# Nanobody mutations against a bacterial response regulatory domain-containing protein

Target sequence: MSVDGKLKILIVEDDEFLSGMYVTKFTLEGFVVNFAGDGEEGLRKAREVQPHLILLDVLLPKRDGFEVLQELKKDASTRSIPVILLTNLSQESDIKKGRELGAEDYLVKAYNIPSEVVAKVKARLGISMSAPHLPA

Starting nanobody (VHH), numbered sequentially along the chain: DVQLVESGGGLVQAGGSLRLSCAASGFTFSDSAMYWGRQAPGKGREWVSGILADGSRTAYASSVKGRFTISRDNAKNTLYLQMNNLKPEDTALYYCAKIDIGEKYATLYWGQGTQVTVSS

In silico complex, binder last:
Amino acid sequence: MSVDGKLKILIVEDDEFLSGMYVTKFTLEGFVVNFAGDGEEGLRKAREVQPHLILLDVLLPKRDGFEVLQELKKDASTRSIPVILLTNLSQESDIKKGRELGAEDYLVKAYNIPSEVVAKVKARLGISMSAPHLPA
Amino acid sequence: DVQLVESGGGLVQAGGSLRLSCAASGFTFSDSAMYWGRQAPGKGREWVSGILADGSRTAYASSVKGRFTISRDNAKNTLYLQMNNLKPEDTALYYCAKIDIGEKYATLYWGQGTQVTVSS
Repeated sequence: MSVDGKLKILIVEDDEFLSGMYVTKFTLEGFVVNFAGDGEEGLRKAREVQPHLILLDVLLPKRDGFEVLQELKKDASTRSIPVILLTNLSQESDIKKGRELGAEDYLVKAYNIPSEVVAKVKARLGISMSAPHLPA
Repeated sequence: DVQLVESGGGLVQAGGSLRLSCAASGFTFSDSAMYWGRQAPGKGREWVSGILADGSRTAYASSVKGRFTISRDNAKNTLYLQMNNLKPEDTALYYCAKIDIGEKYATLYWGQGTQVTVSS
């Protein structure tokens, strides 16, 4: 369900500064953004908000991101929402696990600066934002 | 109502400095992370810098890191951007911004902006 024709991003991240930075960046790019600070809130908001994409950390309080991803892919109402993992976990086994659970992509925070993360989200959604979007 | 009023822009020669201010009202400034963005002519908005509510963490776009310094004075409800060693590519309308993370959607608030023009 889009808001005024804009695509919706849900960011699930427990680091207040990093989450605020991503919320700002995506909002400036013209997205409608929602935020969750833990895995349980992430599941609840994914169901309620029905975002077009979820950016999901693995290391989360209450419910880790692999558990969240598994639940999202099990539930008919959310299984079609692409999930990109963004996390500090960089072992090949973690990356393989994320992809086997149905993640659209797995981005290691140390290898991806925020502007690169935004670009990868836009590419997954098939968005070309070549023309500047006017202020809301 | 949230209000953000930017000031301190102007015309400056390359290599010069400017200090931008953002007067905030209509919300508890000391509880809010704050951001600067800019929009160059014919381009989209660019995130420039951010600062946590208590000032303990800052971040910068790679294009301005080392030249710009974000700061805040919570007693005065004012956000600042010190811009040093300005370049023509820094020419833009500069906005301060806050995010209100609501129950369902985040809302980005920004002001009218202050123009910075850097001549060669």

The site on this response regulatory domain-containing protein combined a helical face, from Glu16 to Leu28, with the strand from Val32 to Phe35. The nanobody's CDR1, CDR2 and framework covered the helix, while CDR3 reached both helix and strand.

All structures and binding effects described here are computational predictions, not measurements. Each trial mutated the reference, meaning the best nanobody so far, and only a higher-ranking variant replaced it.

## Trial 1: leucine 52 to valine, isoleucine 99 to arginine

Leu52 in CDR2 lay against target Glu16 and Phe17, and Ile99 in CDR3 against target Val23 and Thr24. The variant ranked lower, with no reliable binding pose. Burying arginine's charge may have been costly, though neither mutation was tested alone.

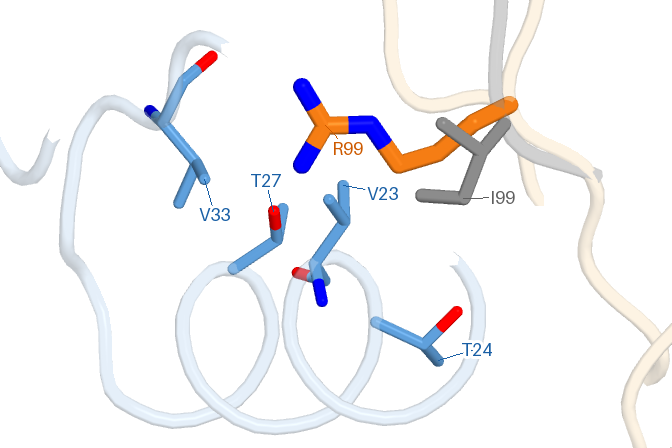
Isoleucine 99 to arginine overlaid on the reference pose, with the old side chain gray, the new orange, and target Val23, Thr24, Thr27 and Val33 blue. Dashes in these pictures mark polar contacts in a single prediction; a bond that most other predictions lack is treated as absent in the text.

## Trial 2: glycine 50 to methionine, leucine 108 to tyrosine

Gly50 in CDR2 grazed target Phe17, while Leu108 in CDR3 rested on target Thr27 and Leu28. This pair ranked lower and could not be placed confidently. Either larger side chain might have crowded the interface.

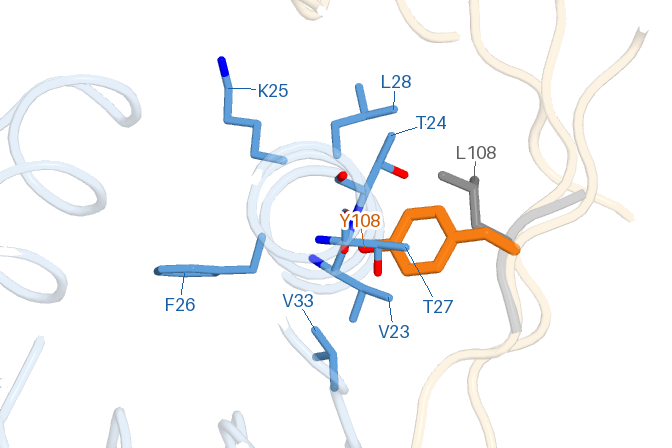
Leucine 108 to tyrosine overlaid on the reference pose, near target Thr24, Thr27 and Leu28.

## Trial 3: glycine 50 to tryptophan

Gly50, in marginal contact with target Phe17, was mutated alone. Tryptophan ranked lower and left the pose uncertain, suggesting too little room for its large ring.

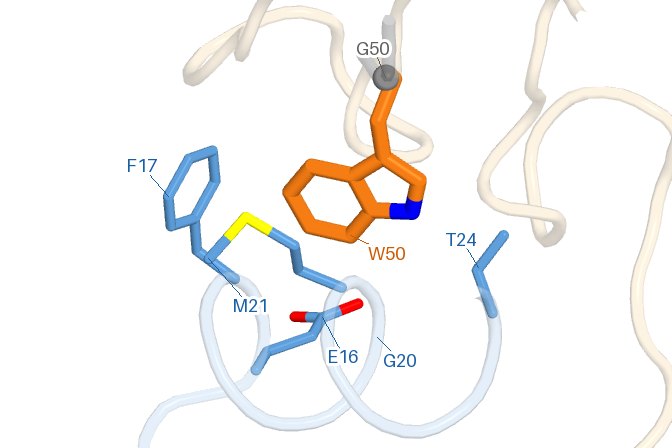
Glycine 50 to tryptophan, with target Phe17, Gly20 and Met21.

## Trial 4: arginine 57 to leucine, isoleucine 99 to tyrosine

Arg57 in CDR2 formed a salt bridge with target Asp15 and touched Phe17; Ile99 met target Val23 and Thr24. The result ranked lower, without a dependable pose. The lost charge or the bulkier ring could have been responsible.

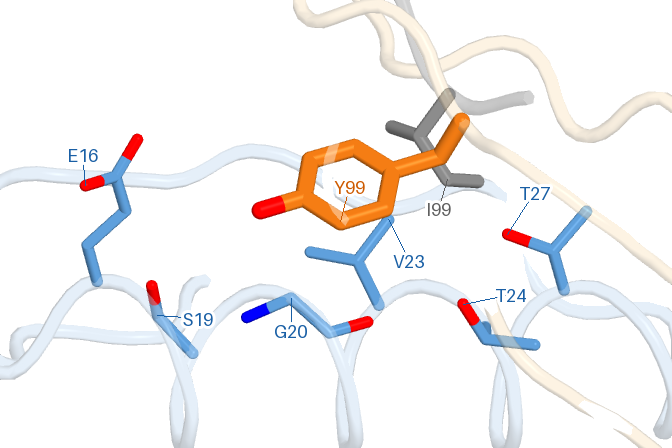
Isoleucine 99 to tyrosine, with target Gly20, Val23 and Thr24.

## Trial 5: isoleucine 51 to valine

Ile51 in CDR2 only brushed target Phe17. Valine ranked about level and was not kept. It made the same faint contact, so the missing carbon apparently mattered little. Nanobody Ile99 also gained contact with target Gly20.

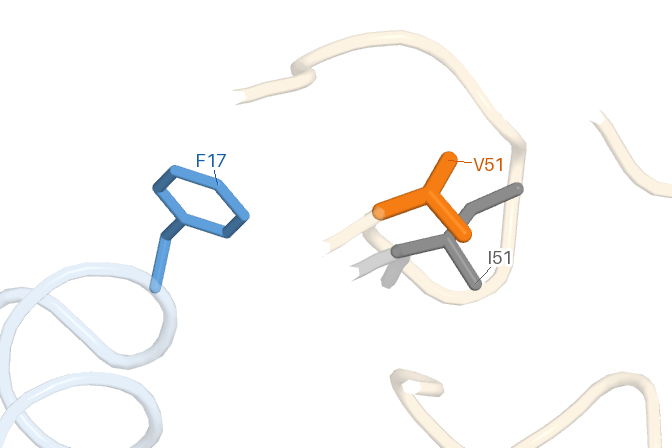
Isoleucine 51 to valine, with target Phe17.

## Trial 6: lysine 104 to arginine, alanine 106 to aspartate

Both CDR3 residues made backbone hydrogen bonds, Lys104 to target Asn34 and Ala106 to the backbone of target Val33. Together the mutations ranked lower, and no clear pose emerged. Aspartate generally suits strands poorly and may have disturbed this pairing, although arginine could have contributed.

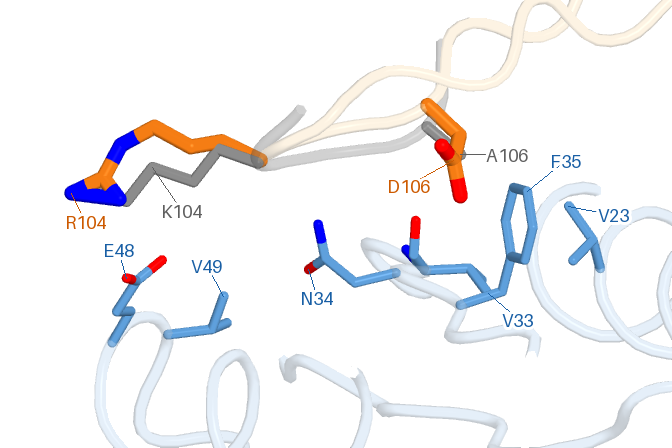
Lysine 104 to arginine and alanine 106 to aspartate, with target Val33, Asn34 and Phe35.

## Trial 7: threonine 58 to methionine, lysine 104 to isoleucine

Thr58 in CDR2 skimmed target Phe17, and the Lys104 backbone bonded to target Asn34. The ranking hardly moved, so the reference stayed. Both contacts persisted, consistent with a backbone bond that did not need lysine's side chain.

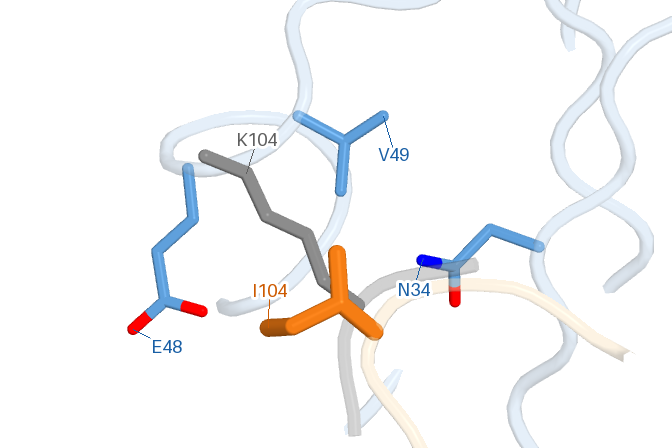
Lysine 104 to isoleucine, with target Asn34, Glu48 and Val49.

## Trial 8: isoleucine 99 to lysine

Ile99 sat against target Val23 and Thr24. Lysine ranked lower and gave no trustworthy pose. This uncharged patch probably preferred a compact hydrophobic partner, which would also fit the variants containing arginine and tyrosine here.

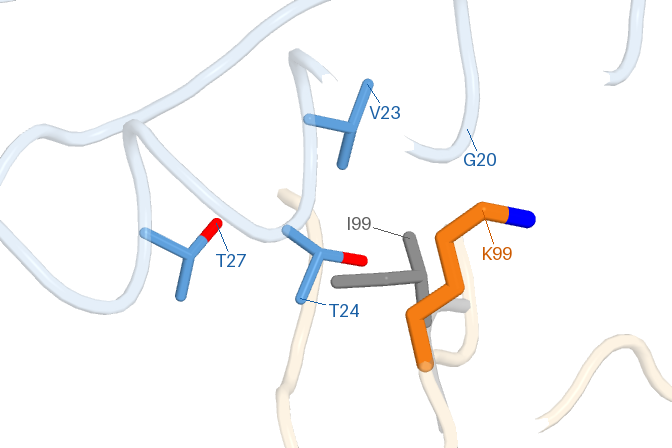
Isoleucine 99 to lysine, with target Val23 and Thr24.

## Trial 9: isoleucine 51 to tryptophan

Ile51 scarcely reached target Phe17. With tryptophan, the design ranked lower and its placement was unresolved. So faint a contact does not explain this; tryptophan, unlike valine, may have strained the nanobody's own packing.

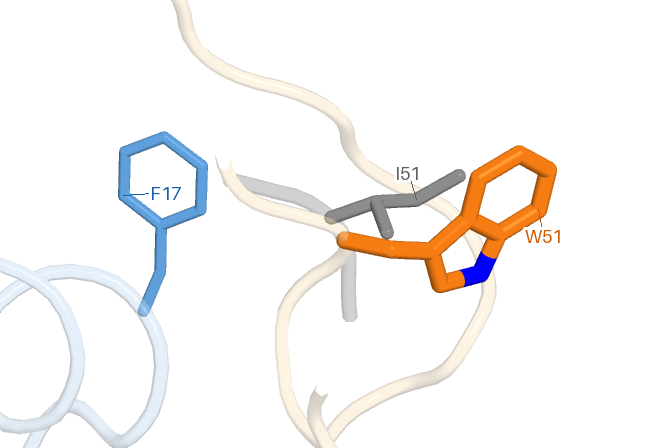
Isoleucine 51 to tryptophan, with target Phe17.

## Trial 10: lysine 104 to glutamate, leucine 108 to tyrosine

Lys104 bonded through its backbone to target Asn34, and Leu108 contacted target Thr27 and Leu28. A lower ranking followed, with no reliable pose. Tyrosine's bulk was again a possible cause, as was the charge reversal.

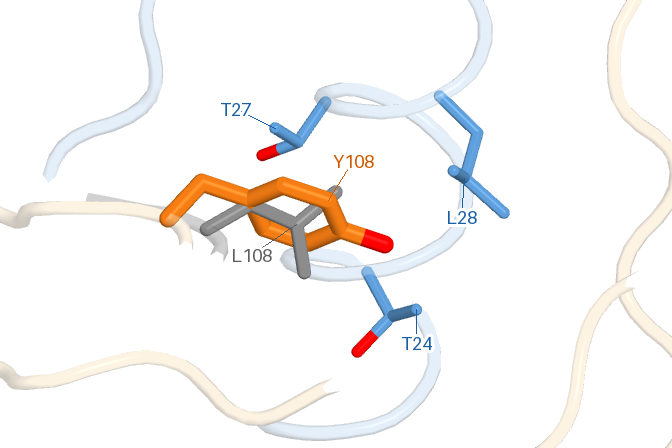
Leucine 108 to tyrosine overlaid on the reference pose, beside target Thr24, Thr27 and Leu28.

## Trial 11: arginine 57 to glycine, lysine 104 to arginine

Arg57 engaged target Asp15 and Phe17, while Lys104 hydrogen-bonded to target Asn34. The combination ranked lower and lacked a convincing pose. Glycine leaves no side chain for packing or charge pairing, a plausible cost that this trial did not isolate.

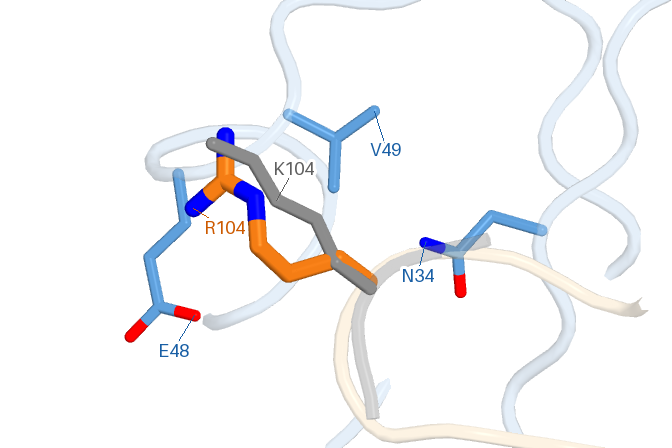
Lysine 104 to arginine, with target Asn34, Glu48 and Val49.

## Trial 12: glycine 50 to leucine, tyrosine 105 to asparagine

Gly50 lightly touched target Phe17, and Tyr105 in CDR3 covered target Val32. This variant ranked lower, its pose uncertain. Crowding at 50 would fit the earlier trials, but losing the aromatic ring could also have mattered.

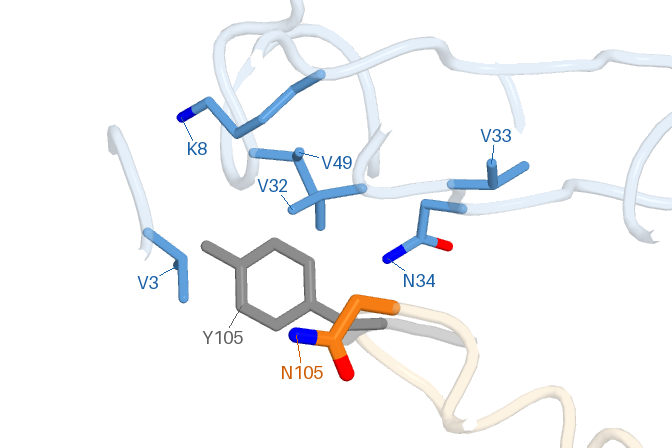
Tyrosine 105 to asparagine, with target Val3, Lys8 and Val32.

## Trial 13: alanine 33 to isoleucine, leucine 52 to serine

Ala33 in CDR1 had no consistent target contact, whereas Leu52 met target Glu16 and Phe17. The pair ranked far higher and became the reference.

Ile33 now packed against both target residues, Ser52 retained Phe17, and nanobody Tyr35 gained a hydrogen bond to the backbone of target Met21. Isoleucine may have filled a gap while the smaller serine made room, but their contributions were not separated.

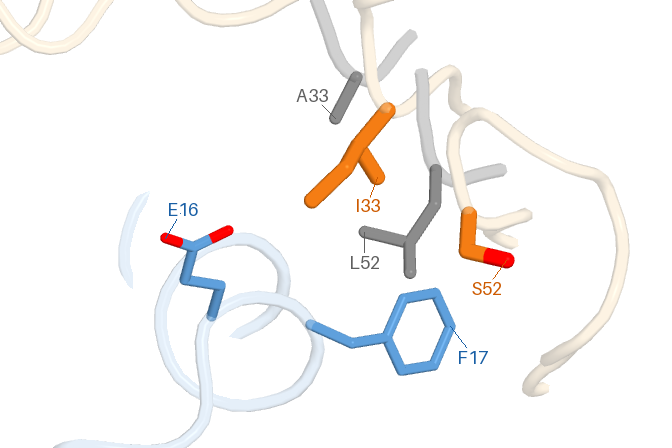
Alanine 33 to isoleucine and leucine 52 to serine, with target Glu16 and Phe17.

## Trial 14: serine 32 to threonine, serine 52 to tyrosine

Ser32 in CDR1 made no lasting target contact, and Ser52 touched target Phe17. The variant ranked higher, so both mutations were carried forward. Thr32 still lacked steady contact, Tyr52 lay against target Phe17, and nanobody Ile99 picked up target Gly20. Packing between aromatic rings might explain the gain, though an indirect effect of threonine remained possible.

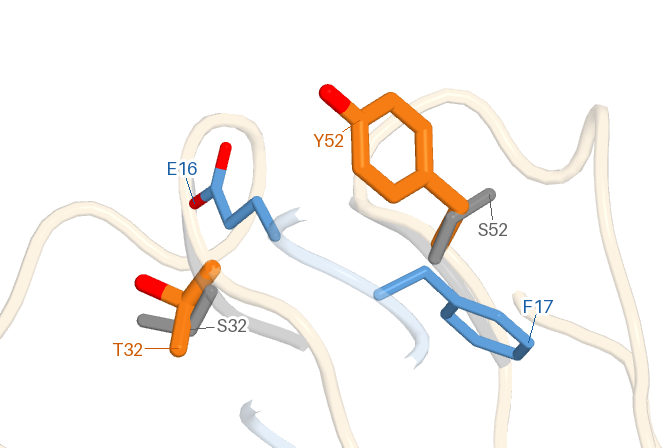
Serine 32 to threonine and serine 52 to tyrosine, with target Glu16 and Phe17.

## Trial 15: isoleucine 33 to asparagine, tyrosine 105 to methionine

Ile33 contacted target Glu16 and Phe17; Tyr105 leaned on target Lys8 and Val32. Replacing both ranked far lower and left no dependable pose. A polar amide beside target Phe17, the loss of tyrosine's broad ring, or both probably spoiled the packing.

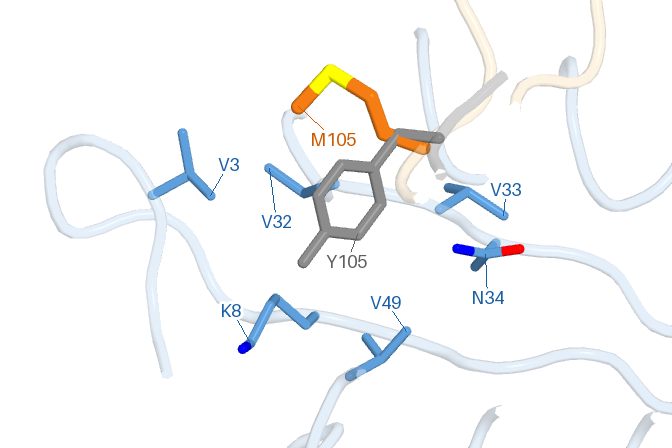
Tyrosine 105 to methionine, with target Val3, Lys8 and Val32.

## Trial 16: alanine 53 to lysine

Ala53 in CDR2 had no stable contact with the target. Lysine ranked higher and joined the reference. It formed a salt bridge with target Glu16, which likely outweighed the loss of contact between nanobody Ile99 and target Gly20.

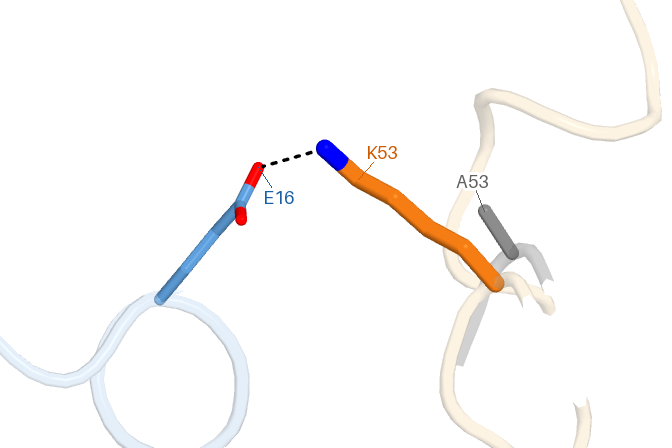
Alanine 53 to lysine, with target Glu16.

## Trial 17: arginine 57 to lysine, alanine 59 to threonine

Both CDR2 residues touched target Phe17, and Arg57 also paired with target Asp15. The variant ranked about the same and was not adopted. Both replacements kept the Phe17 contact, but the salt bridge disappeared, as did packing between nanobody Tyr52 and target Glu16. The bridge may have been dispensable here, unless threonine compensated.

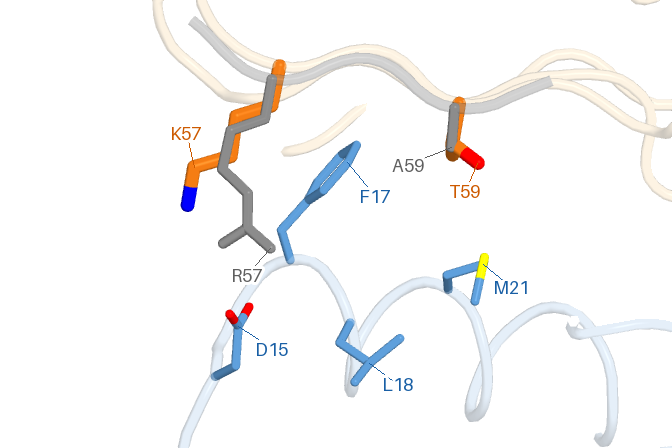
Arginine 57 to lysine and alanine 59 to threonine, with target Asp15 and Phe17.

## Trial 18: leucine 108 to tryptophan

Leu108 rested on target Thr27 and Leu28. Tryptophan ranked far lower. It touched target Thr24 and Thr27 but lost Leu28, suggesting that a large ring fitted this part of the helix poorly, in line with both variants containing Tyr108.

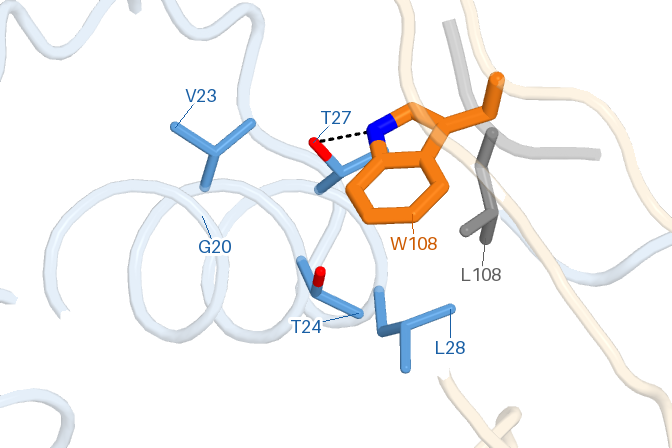
Leucine 108 to tryptophan, with target Thr24, Thr27 and Leu28.

## The final design and the target's preferences

The best design came from trial 16 and ranked far higher than the start. It carried serine 32 to threonine, alanine 33 to isoleucine, leucine 52 to tyrosine and alanine 53 to lysine.

Final sequence: DVQLVESGGGLVQAGGSLRLSCAASGFTFSDTIMYWGRQAPGKGREWVSGIYKDGSRTAYASSVKGRFTISRDNAKNTLYLQMNNLKPEDTALYYCAKIDIGEKYATLYWGQGTQVTVSS

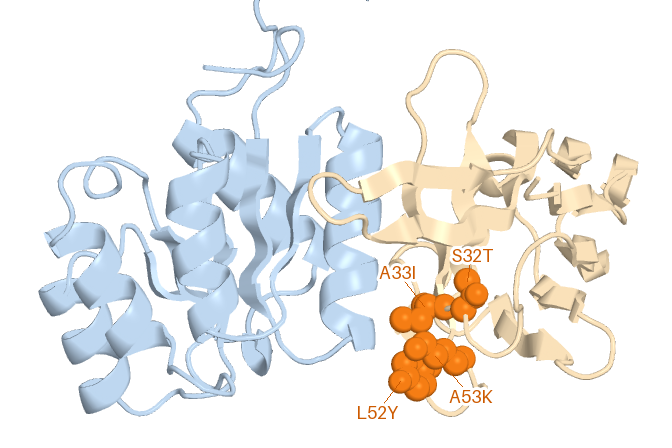
The final complex, with the target pale blue, the nanobody pale orange and the mutated side chains as orange spheres.

The predictions favored hydrophobic and aromatic packing around target Phe17, with positive charge beside the neighboring acidic residues. Nanobody Ile33 and Tyr52 supplied packing, and Tyr52 also hydrogen-bonded to target Glu16. Nanobody Lys53 paired with that glutamate, while the bridge from Arg57 to target Asp15 seemed less essential.

Along the helix, the predictions preferred medium-sized aliphatic side chains at nanobody positions 99 and 108. Nanobody Tyr35, Arg45 and Trp47 also contacted this face but were never varied. The target strand was held by backbone hydrogen bonds from nanobody positions 104 and 106, with Ile101 against target Phe35 and Tyr105 against target Val3 and Val32.

Single mutations argued against tryptophan at 50, 51 or 108 and lysine at 99. Paired mutations, less conclusively, disfavored other large residues at 50, 99 and 108, asparagine at 33, leucine or glycine at 57, aspartate at 106, and removing the ring at 105.